# Substitutions in a nanobody designed against BlaR1

The target is the beta-lactamase regulatory sensor-transducer BlaR1 from Bacillales, or possibly one domain of it.

Target sequence: MIKKNEKYELYGKTGTGIVNGKYNNGWFVGYVITNHDKYYFATHLSDGNPSGKNAELISEKILKEMGVLNGQ

Starting nanobody, numbered sequentially along the chain: QVQLVESGGGLVQAGGSLRLSCAASGYTGGIISTGWFRQAPGKEREGVAAMYSDVVFVLYADSVKGRFTISRDKGKNTVYLQMDSLKPEDTATYYCAAVYRTRGGTERTQWGQGTQVTVSS

Predicted starting complex, target first:
Amino acid sequence: MIKKNEKYELYGKTGTGIVNGKYNNGWFVGYVITNHDKYYFATHLSDGNPSGKNAELISEKILKEMGVLNGQ
Amino acid sequence: QVQLVESGGGLVQAGGSLRLSCAASGYTGGIISTGWFRQAPGKEREGVAAMYSDVVFVLYADSVKGRFTISRDKGKNTVYLQMDSLKPEDTATYYCAAVYRTRGGTERTQWGQGTQVTVSS
Repeated sequence: MIKKNEKYELYGKTGTGIVNGKYNNGWFVGYVITNHDKYYFATHLSDGNPSGKNAELISEKILKEMGVLNGQ
Repeated sequence: QVQLVESGGGLVQAGGSLRLSCAASGYTGGIISTGWFRQAPGKEREGVAAMYSDVVFVLYADSVKGRFTISRDKGKNTVYLQMDSLKPEDTATYYCAAVYRTRGGTERTQWGQGTQVTVSS
């Protein structure tokens, strides 16, 4: 479990690919449970700061923007 | 303005397949994400699948995971929903929706008019 609050529970796993001592890609695969439904999602980053942690943070931002995390 | 047109709905037997299309026209350079939603009679509209334009992000509702696949054409503003192993409980009106940024910087959501999917037992 990554996060839990009154609106949702977020679960998942990150991974960071390192090539020549540098972050090369990041991913986060998980699911979110709301009061009414369950969603599966995946995020993959290969540019910028492509770590698994950043893939997780971006996934949370996207889920919030889509309204998934508001329980509706 | 963005305009969305759904197509590909119809009547199909359980276990069958359909492919829905959502074609966007107008100002499409600001599209941030496109999603599919569905609504059965007497139920609230629910999200089914979504994808973002700028990052590799896909999302599926639990009820359709492994059976439905969202995708898009490069260079065309068309998003697809491939629906396999259809069940009677998938019967609904299917809508696409796009979140886009206007040239003035405001974010808006545009909905299509919907296409009916009916799955017989």

All structures and binding changes here come from a computational model rather than from measurement.

## Isoleucine in place of Phe57, serine in place of Leu59

Set against the starting nanobody, our first reference, this variant is predicted to bind far worse. In the reference's CDR2 loop, Phe57 rests on the target's Phe41, Ile62, Leu63 and Met66, and Leu59 on its Tyr39 and Phe41. The variant has no reliable docked structure, plausibly because both substitutions shrink the cover over this hydrophobic patch.

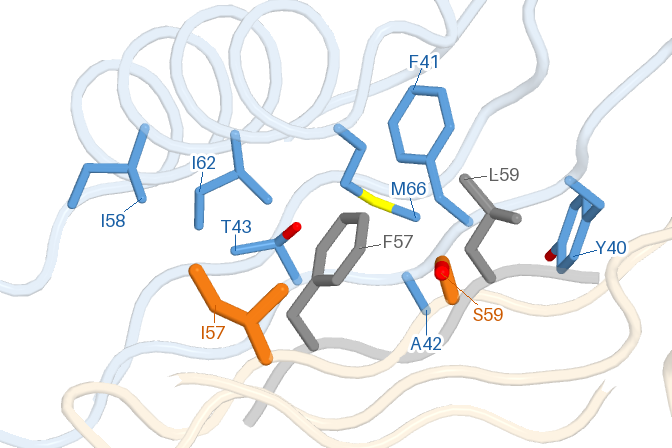
Isoleucine in place of Phe57 and serine in place of Leu59 near target Phe41, Ile62 and Met66, with old side chains gray, new ones orange and target residues blue. Throughout, dashed lines are the polar contacts of just the one model drawn; only those that persist from model to model count as bonds in the text.

## Phenylalanine in place of Tyr52, tryptophan in place of Phe57

With Phe52 and Trp57 installed, the nanobody is expected to be a much poorer binder. Tyr52, also in CDR2, lies against the target's Ile62 and Met66 and hydrogen-bonds to its Glu65. The variant cannot be placed with confidence, so the missing hydroxyl and the bulkier ring both remain suspects.

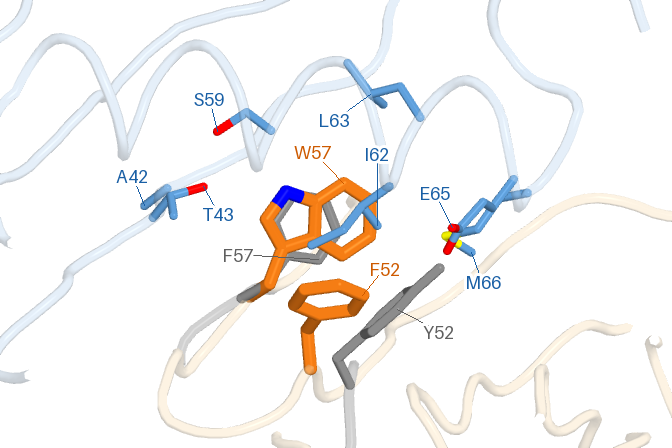
Phenylalanine in place of Tyr52 and tryptophan in place of Phe57, near target Ile62, Glu65 and Met66.

## Aspartate in place of Val56

In the predictions, Asp56 appears to boost binding, and this variant becomes the reference. Either residue at this CDR2 position leans on the target's His44 and forms a backbone hydrogen bond with it. The contacts do not explain the gain, though a polar side chain may suit the neighboring imidazole better than valine does.

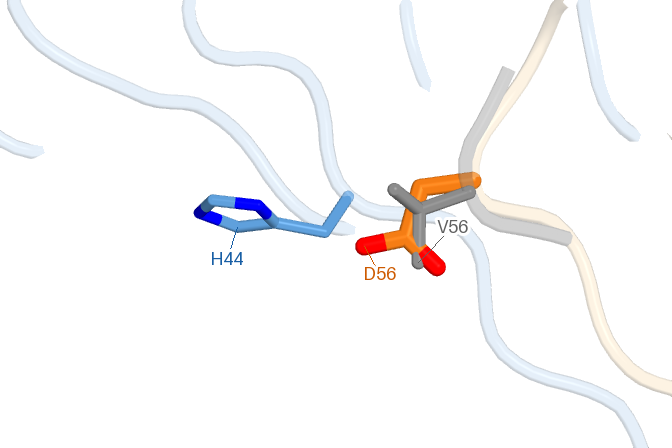
Aspartate in place of Val56, beside target His44.

## Glycine in place of Tyr52, leucine in place of Phe57

Compared with the Asp56 reference, this variant's modelled binding is inferior. Gly52 has no lasting contact with the target. Leu57 keeps the target's Ile62 but trades its Phe41 and Met66 for Thr43 and Ser59, while the binder's Leu59 also leaves Met66.

New contacts, including a salt bridge from the binder's Arg101 to target Glu65, apparently cannot make up for the lost rings.

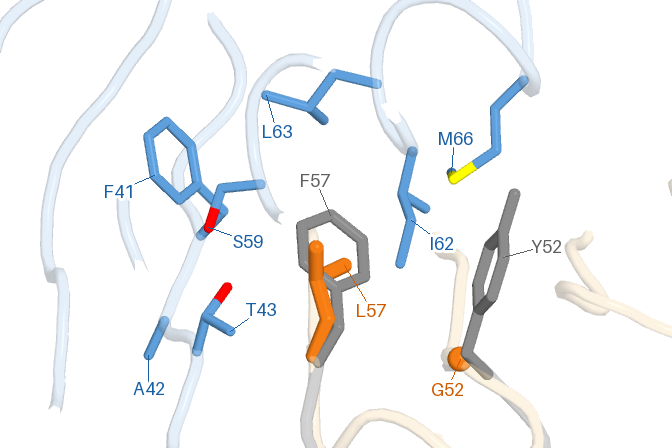
Glycine in place of Tyr52 and leucine in place of Phe57, near target Phe41, Ile62 and Met66.

## Valine in place of Tyr52, leucine in place of Asp56

Carrying Val52 and Leu56, the nanobody is predicted to be a weaker binder. Leu56 preserves the contacts with target His44. Val52 reaches target Ile62 but not Met66, which the binder's Phe57 also loses as its Ala50 moves in. Either thinner cover on Met66 or a nonpolar residue at 56 could be responsible.

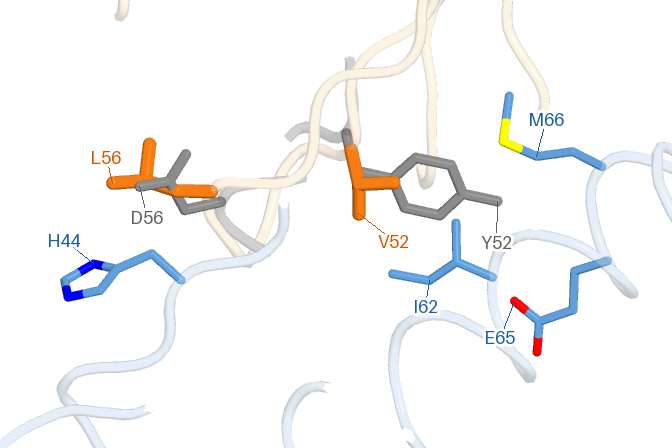
Valine in place of Tyr52 and leucine in place of Asp56, with target His44, Ile62 and Met66.

## Tryptophan in place of Tyr52, leucine in place of Phe57

By computation, Trp52 with Leu57 severely compromises binding. No trustworthy arrangement replaces the reference's packing on target Phe41, Ile62 and Met66. Leu57 did less harm alongside Gly52, which suggests that tryptophan is too bulky here, at least in this pairing.

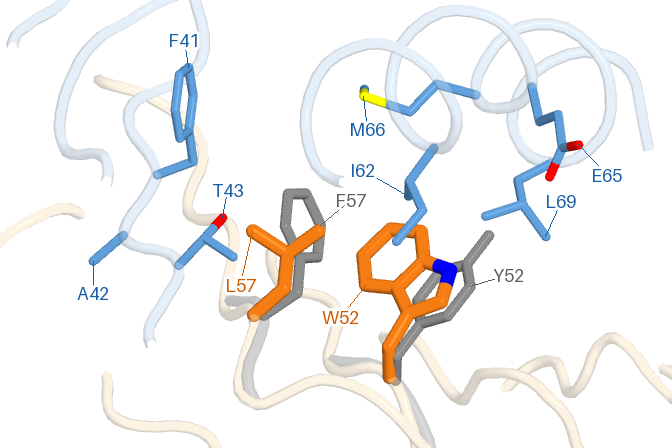
Tryptophan in place of Tyr52 and leucine in place of Phe57, near target Phe41, Ile62 and Met66.

## Isoleucine in place of both Tyr52 and Leu59

The double isoleucine variant falls below the reference in predicted binding. Ile52 keeps target Ile62 and loses Met66, while Ile59 keeps target Tyr39 and exchanges Met66 for Phe41. Both positions withdraw from the methionine, which may account for the decline.

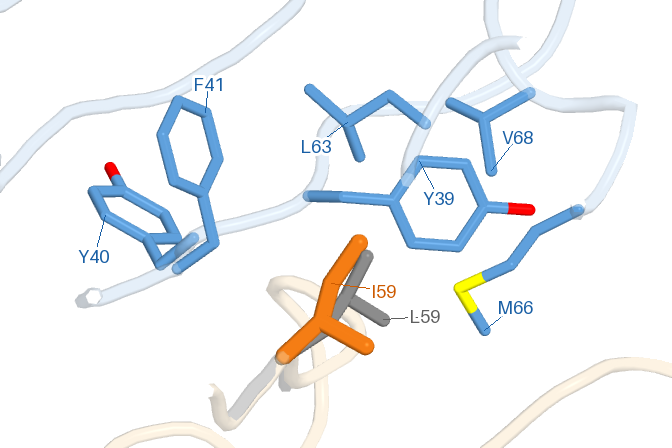
Isoleucine in place of Leu59, near target Tyr39, Phe41 and Met66.

## Serine in place of Asp56, methionine in place of Phe57

With Ser56 and Met57, the design is expected to be a far inferior binder. Ser56 retains the contacts with target His44. Met57 keeps target Phe41 and Ile62 and adds Thr43, Ser59 and Leu63, but gives up Met66. The binder's Val55 also gains target Leu45.

Touching more residues is no guarantee of better binding. A flexible chain may fill this space less well than a flat ring, although Ser56 could share the blame.

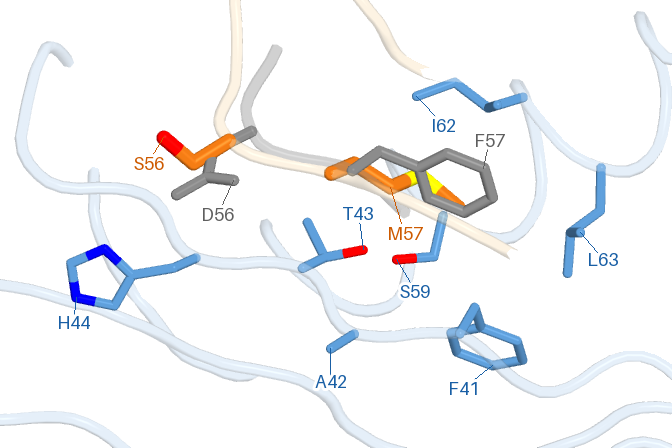
Serine in place of Asp56 and methionine in place of Phe57, with target Phe41, His44 and Ile62.

## Methionine in place of Tyr52, valine in place of Leu59

The model indicates that Met52 with Val59 sharply reduces binding. The original residues together cover target Tyr39, Ile62 and Met66, whereas the variant finds no dependable fit. Losing a ring and shortening an aliphatic side chain may each contribute.

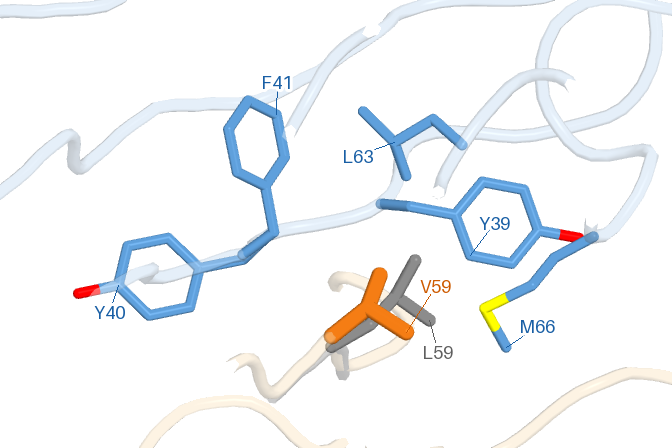
Valine in place of Leu59, near target Tyr39, Phe41 and Met66.

## Histidine in place of Tyr52, isoleucine in place of Leu59

Against the reference, this variant's computed binding is superior, and both substitutions are carried forward. His52 touches target Ile62, and Ile59 touches target Tyr39 and Phe41. Both let go of Met66, but the binder's Ser33 and Ala50 now meet it.

Only position 52 separates this variant from the double isoleucine one, so a flat, polar ring seems to suit that spot better than a branched chain. The contribution of Ile59 is not isolated.

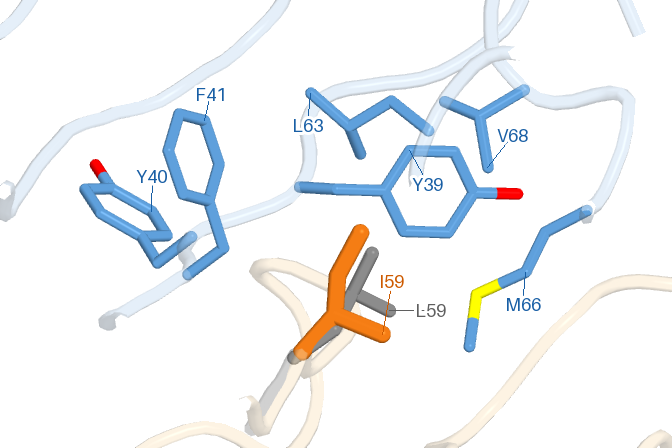
Isoleucine in place of Leu59, beside target Tyr39, Phe41 and Met66.

## Threonine in place of Phe57, glycine in place of Val58

With Thr57 and Gly58 in CDR2, the nanobody is predicted to be a much weaker binder, and its position on the target becomes uncertain. In the reference, Phe57 covers the hydrophobic patch and Val58 pairs its backbone with target Ala42. Threonine offers little nonpolar surface, and glycine may loosen the paired strand.

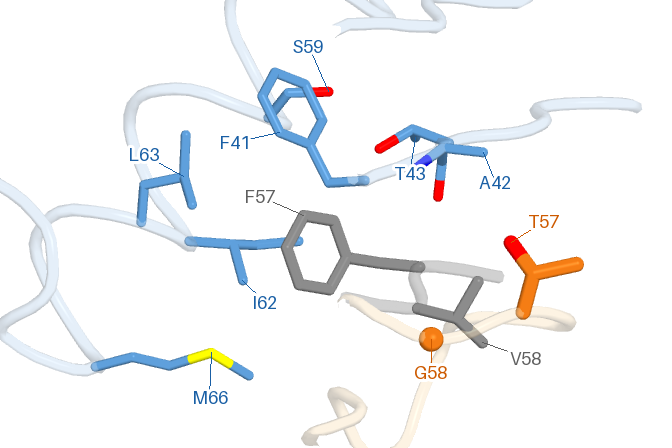
Threonine in place of Phe57 and glycine in place of Val58, overlaid on the reference's pose near target Phe41, Ala42 and Ile62.

## Tyrosine in place of both Ser33 and His52

According to the predictions, the tyrosines improve binding, giving a new reference. Tyr33, in CDR1, offers target Met66 a broad ring where serine offered little surface. The restored Tyr52 keeps target Ile62 and regains Met66 and the hydrogen bond to Glu65.

The binder's Ala50 and Val55 lose target Met66 and Ile58, respectively, and its Glu46 no longer lies near the like-charged target Asp37. Aromatic rings pack well against methionine, a likely source of the gain, but neither substitution can claim it alone.

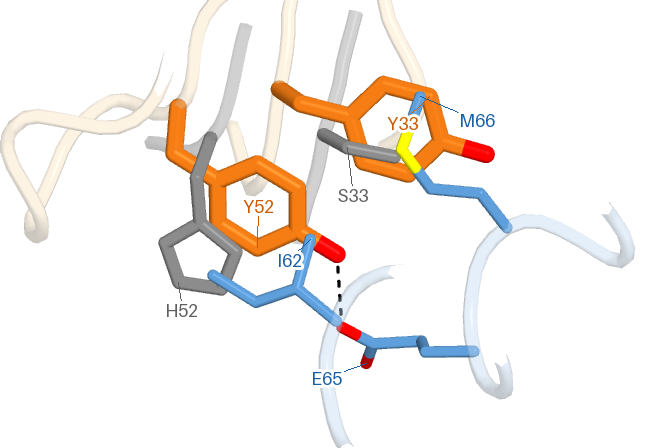
Tyrosine in place of both Ser33 and His52, with target Ile62, Glu65 and Met66.

## Glycine in place of Ile59

Set beside the new reference, the Gly59 variant shows far inferior predicted binding. Ile59 nestles against target Tyr39, Phe41 and Met66, while glycine only grazes Tyr40 and Phe41. This single substitution shows the position's importance, probably as hydrophobic filling between the target's strand and helix.

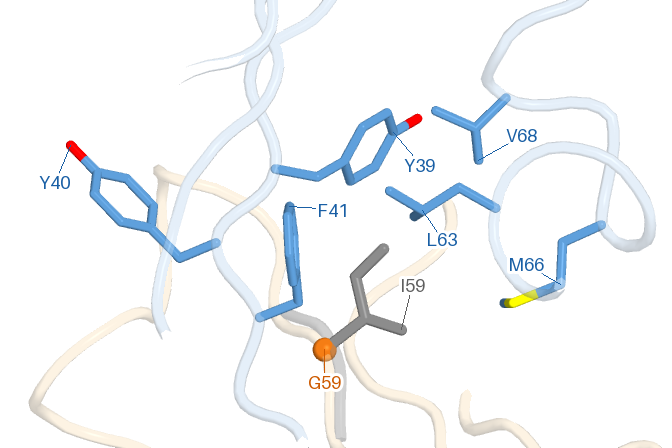
Glycine in place of Ile59, near target Tyr39, Phe41 and Met66.

## Histidine in place of Asp56

With His56 installed, the nanobody is expected to be a roughly equivalent binder, so Asp56 stays. The backbone hydrogen bond and packing with target His44 persist. A negative charge therefore seems unnecessary, as another polar residue serves about as well.

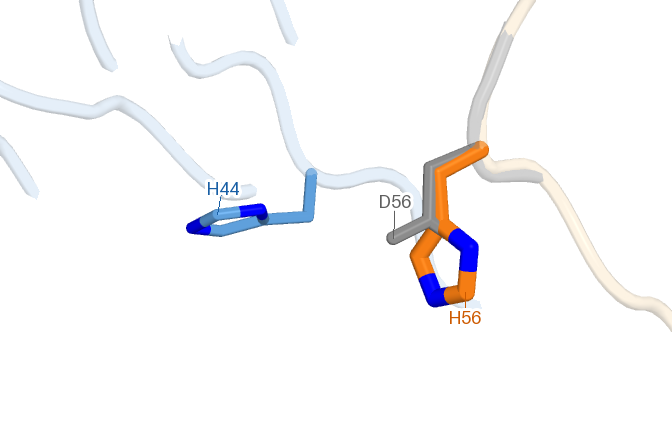
Histidine in place of Asp56, beside target His44.

## Histidine in place of Tyr33, proline in place of Val55

In the model, His33 with Pro55 appears to compromise binding. His33 only brushes target Met66. Pro55, in CDR2, adds target Thr43, Leu45 and Ile58 to valine's contact with Ile62, and the binder's Glu107 leaves the like-charged target Glu65. Weaker packing on Met66, or proline's constraint on the backbone, may outweigh these changes.

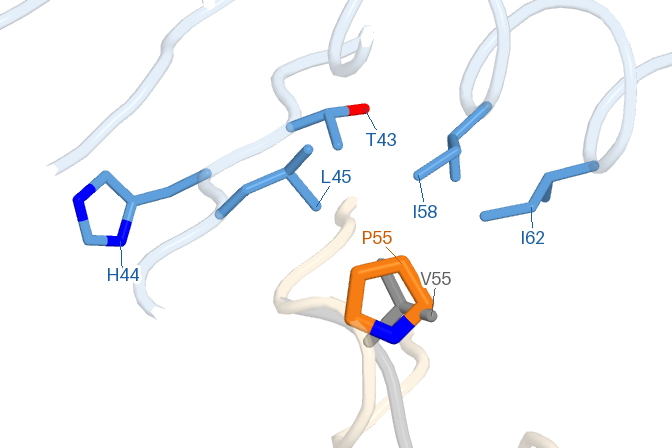
Proline in place of Val55, near target Thr43, Leu45, Ile58 and Ile62.

## Serine in place of both Gly29 and Tyr33

The double serine variant is predicted to bind far less well than the reference. Neither glycine nor serine at CDR1 position 29 stays in contact with the target. Ser33 loses target Met66, and easing the repulsion between binder Glu107 and target Glu65 does not compensate. The missing ring is the likelier cause, though Ser29 could alter the loop.

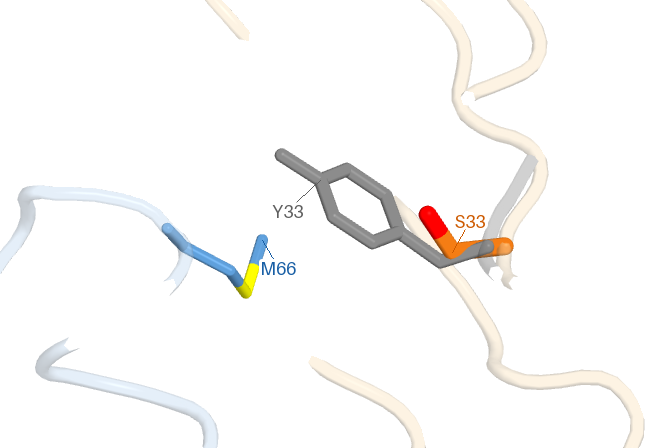
Serine in place of Tyr33, near target Met66.

## Phenylalanine in place of Tyr33

With Phe33, the design is computed to be a poorer binder. Both rings lie against target Met66 and differ only by tyrosine's hydroxyl. That group seems to matter, but the contacts do not reveal why.

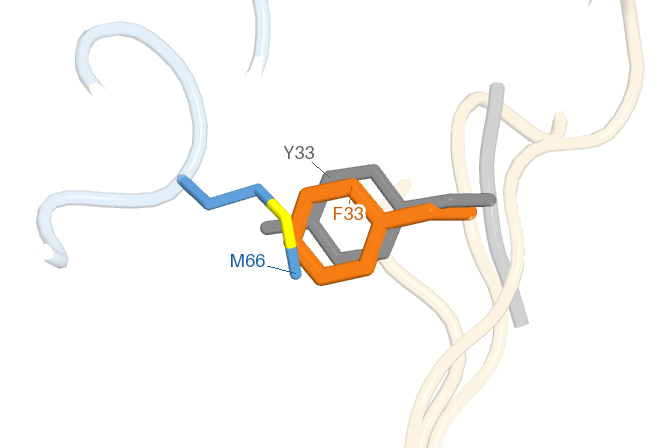
Phenylalanine in place of Tyr33, beside target Met66.

## The resulting design and what BlaR1 asks of a binder

The best design has tyrosine in place of Ser33, aspartate in place of Val56 and isoleucine in place of Leu59. It is predicted to bind far better than the starting nanobody, with moderate confidence in the modelled interface.

Final sequence: QVQLVESGGGLVQAGGSLRLSCAASGYTGGIIYTGWFRQAPGKEREGVAAMYSDVDFVIYADSVKGRFTISRDKGKNTVYLQMDSLKPEDTATYYCAAVYRTRGGTERTQWGQGTQVTVSS

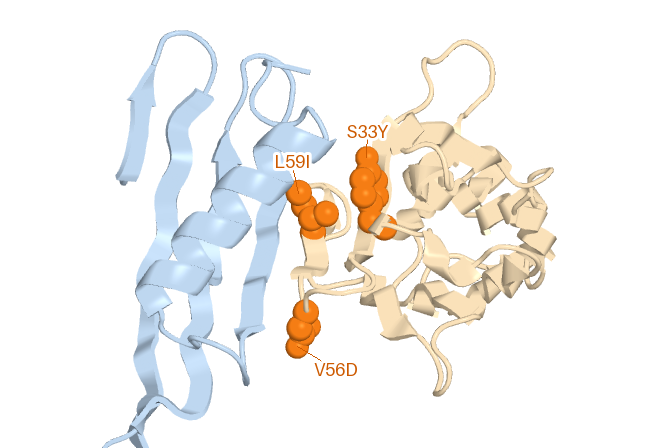
The whole final complex, with the target pale blue, the binder pale orange and side chains that differ from the start as orange spheres.

The predictions favor a binder that pairs with the target's strand and covers the hydrophobic patch beside it. Binder residues 56, 58, 60 and 62 form backbone hydrogen bonds with target His44, Ala42, Tyr40 and Lys38, respectively. At 56, aspartate is preferred to valine, and histidine does about equally well.

Over the patch, the predictions favor Phe57 on target Phe41, Ile62 and Met66, and a substantial aliphatic residue such as Ile59 on target Tyr39, Phe41 and Met66. Tyrosines at binder positions 33 and 52 complete the cover on Met66, with Tyr52 also hydrogen-bonding to target Glu65. Histidine is a workable alternative at 52.

They argue against glycine at 59 and against removing Tyr33's hydroxyl. Replacing Phe57, or putting an aliphatic residue at 52, also looks unwise: every such variant is predicted to bind worse, though each carries a second substitution.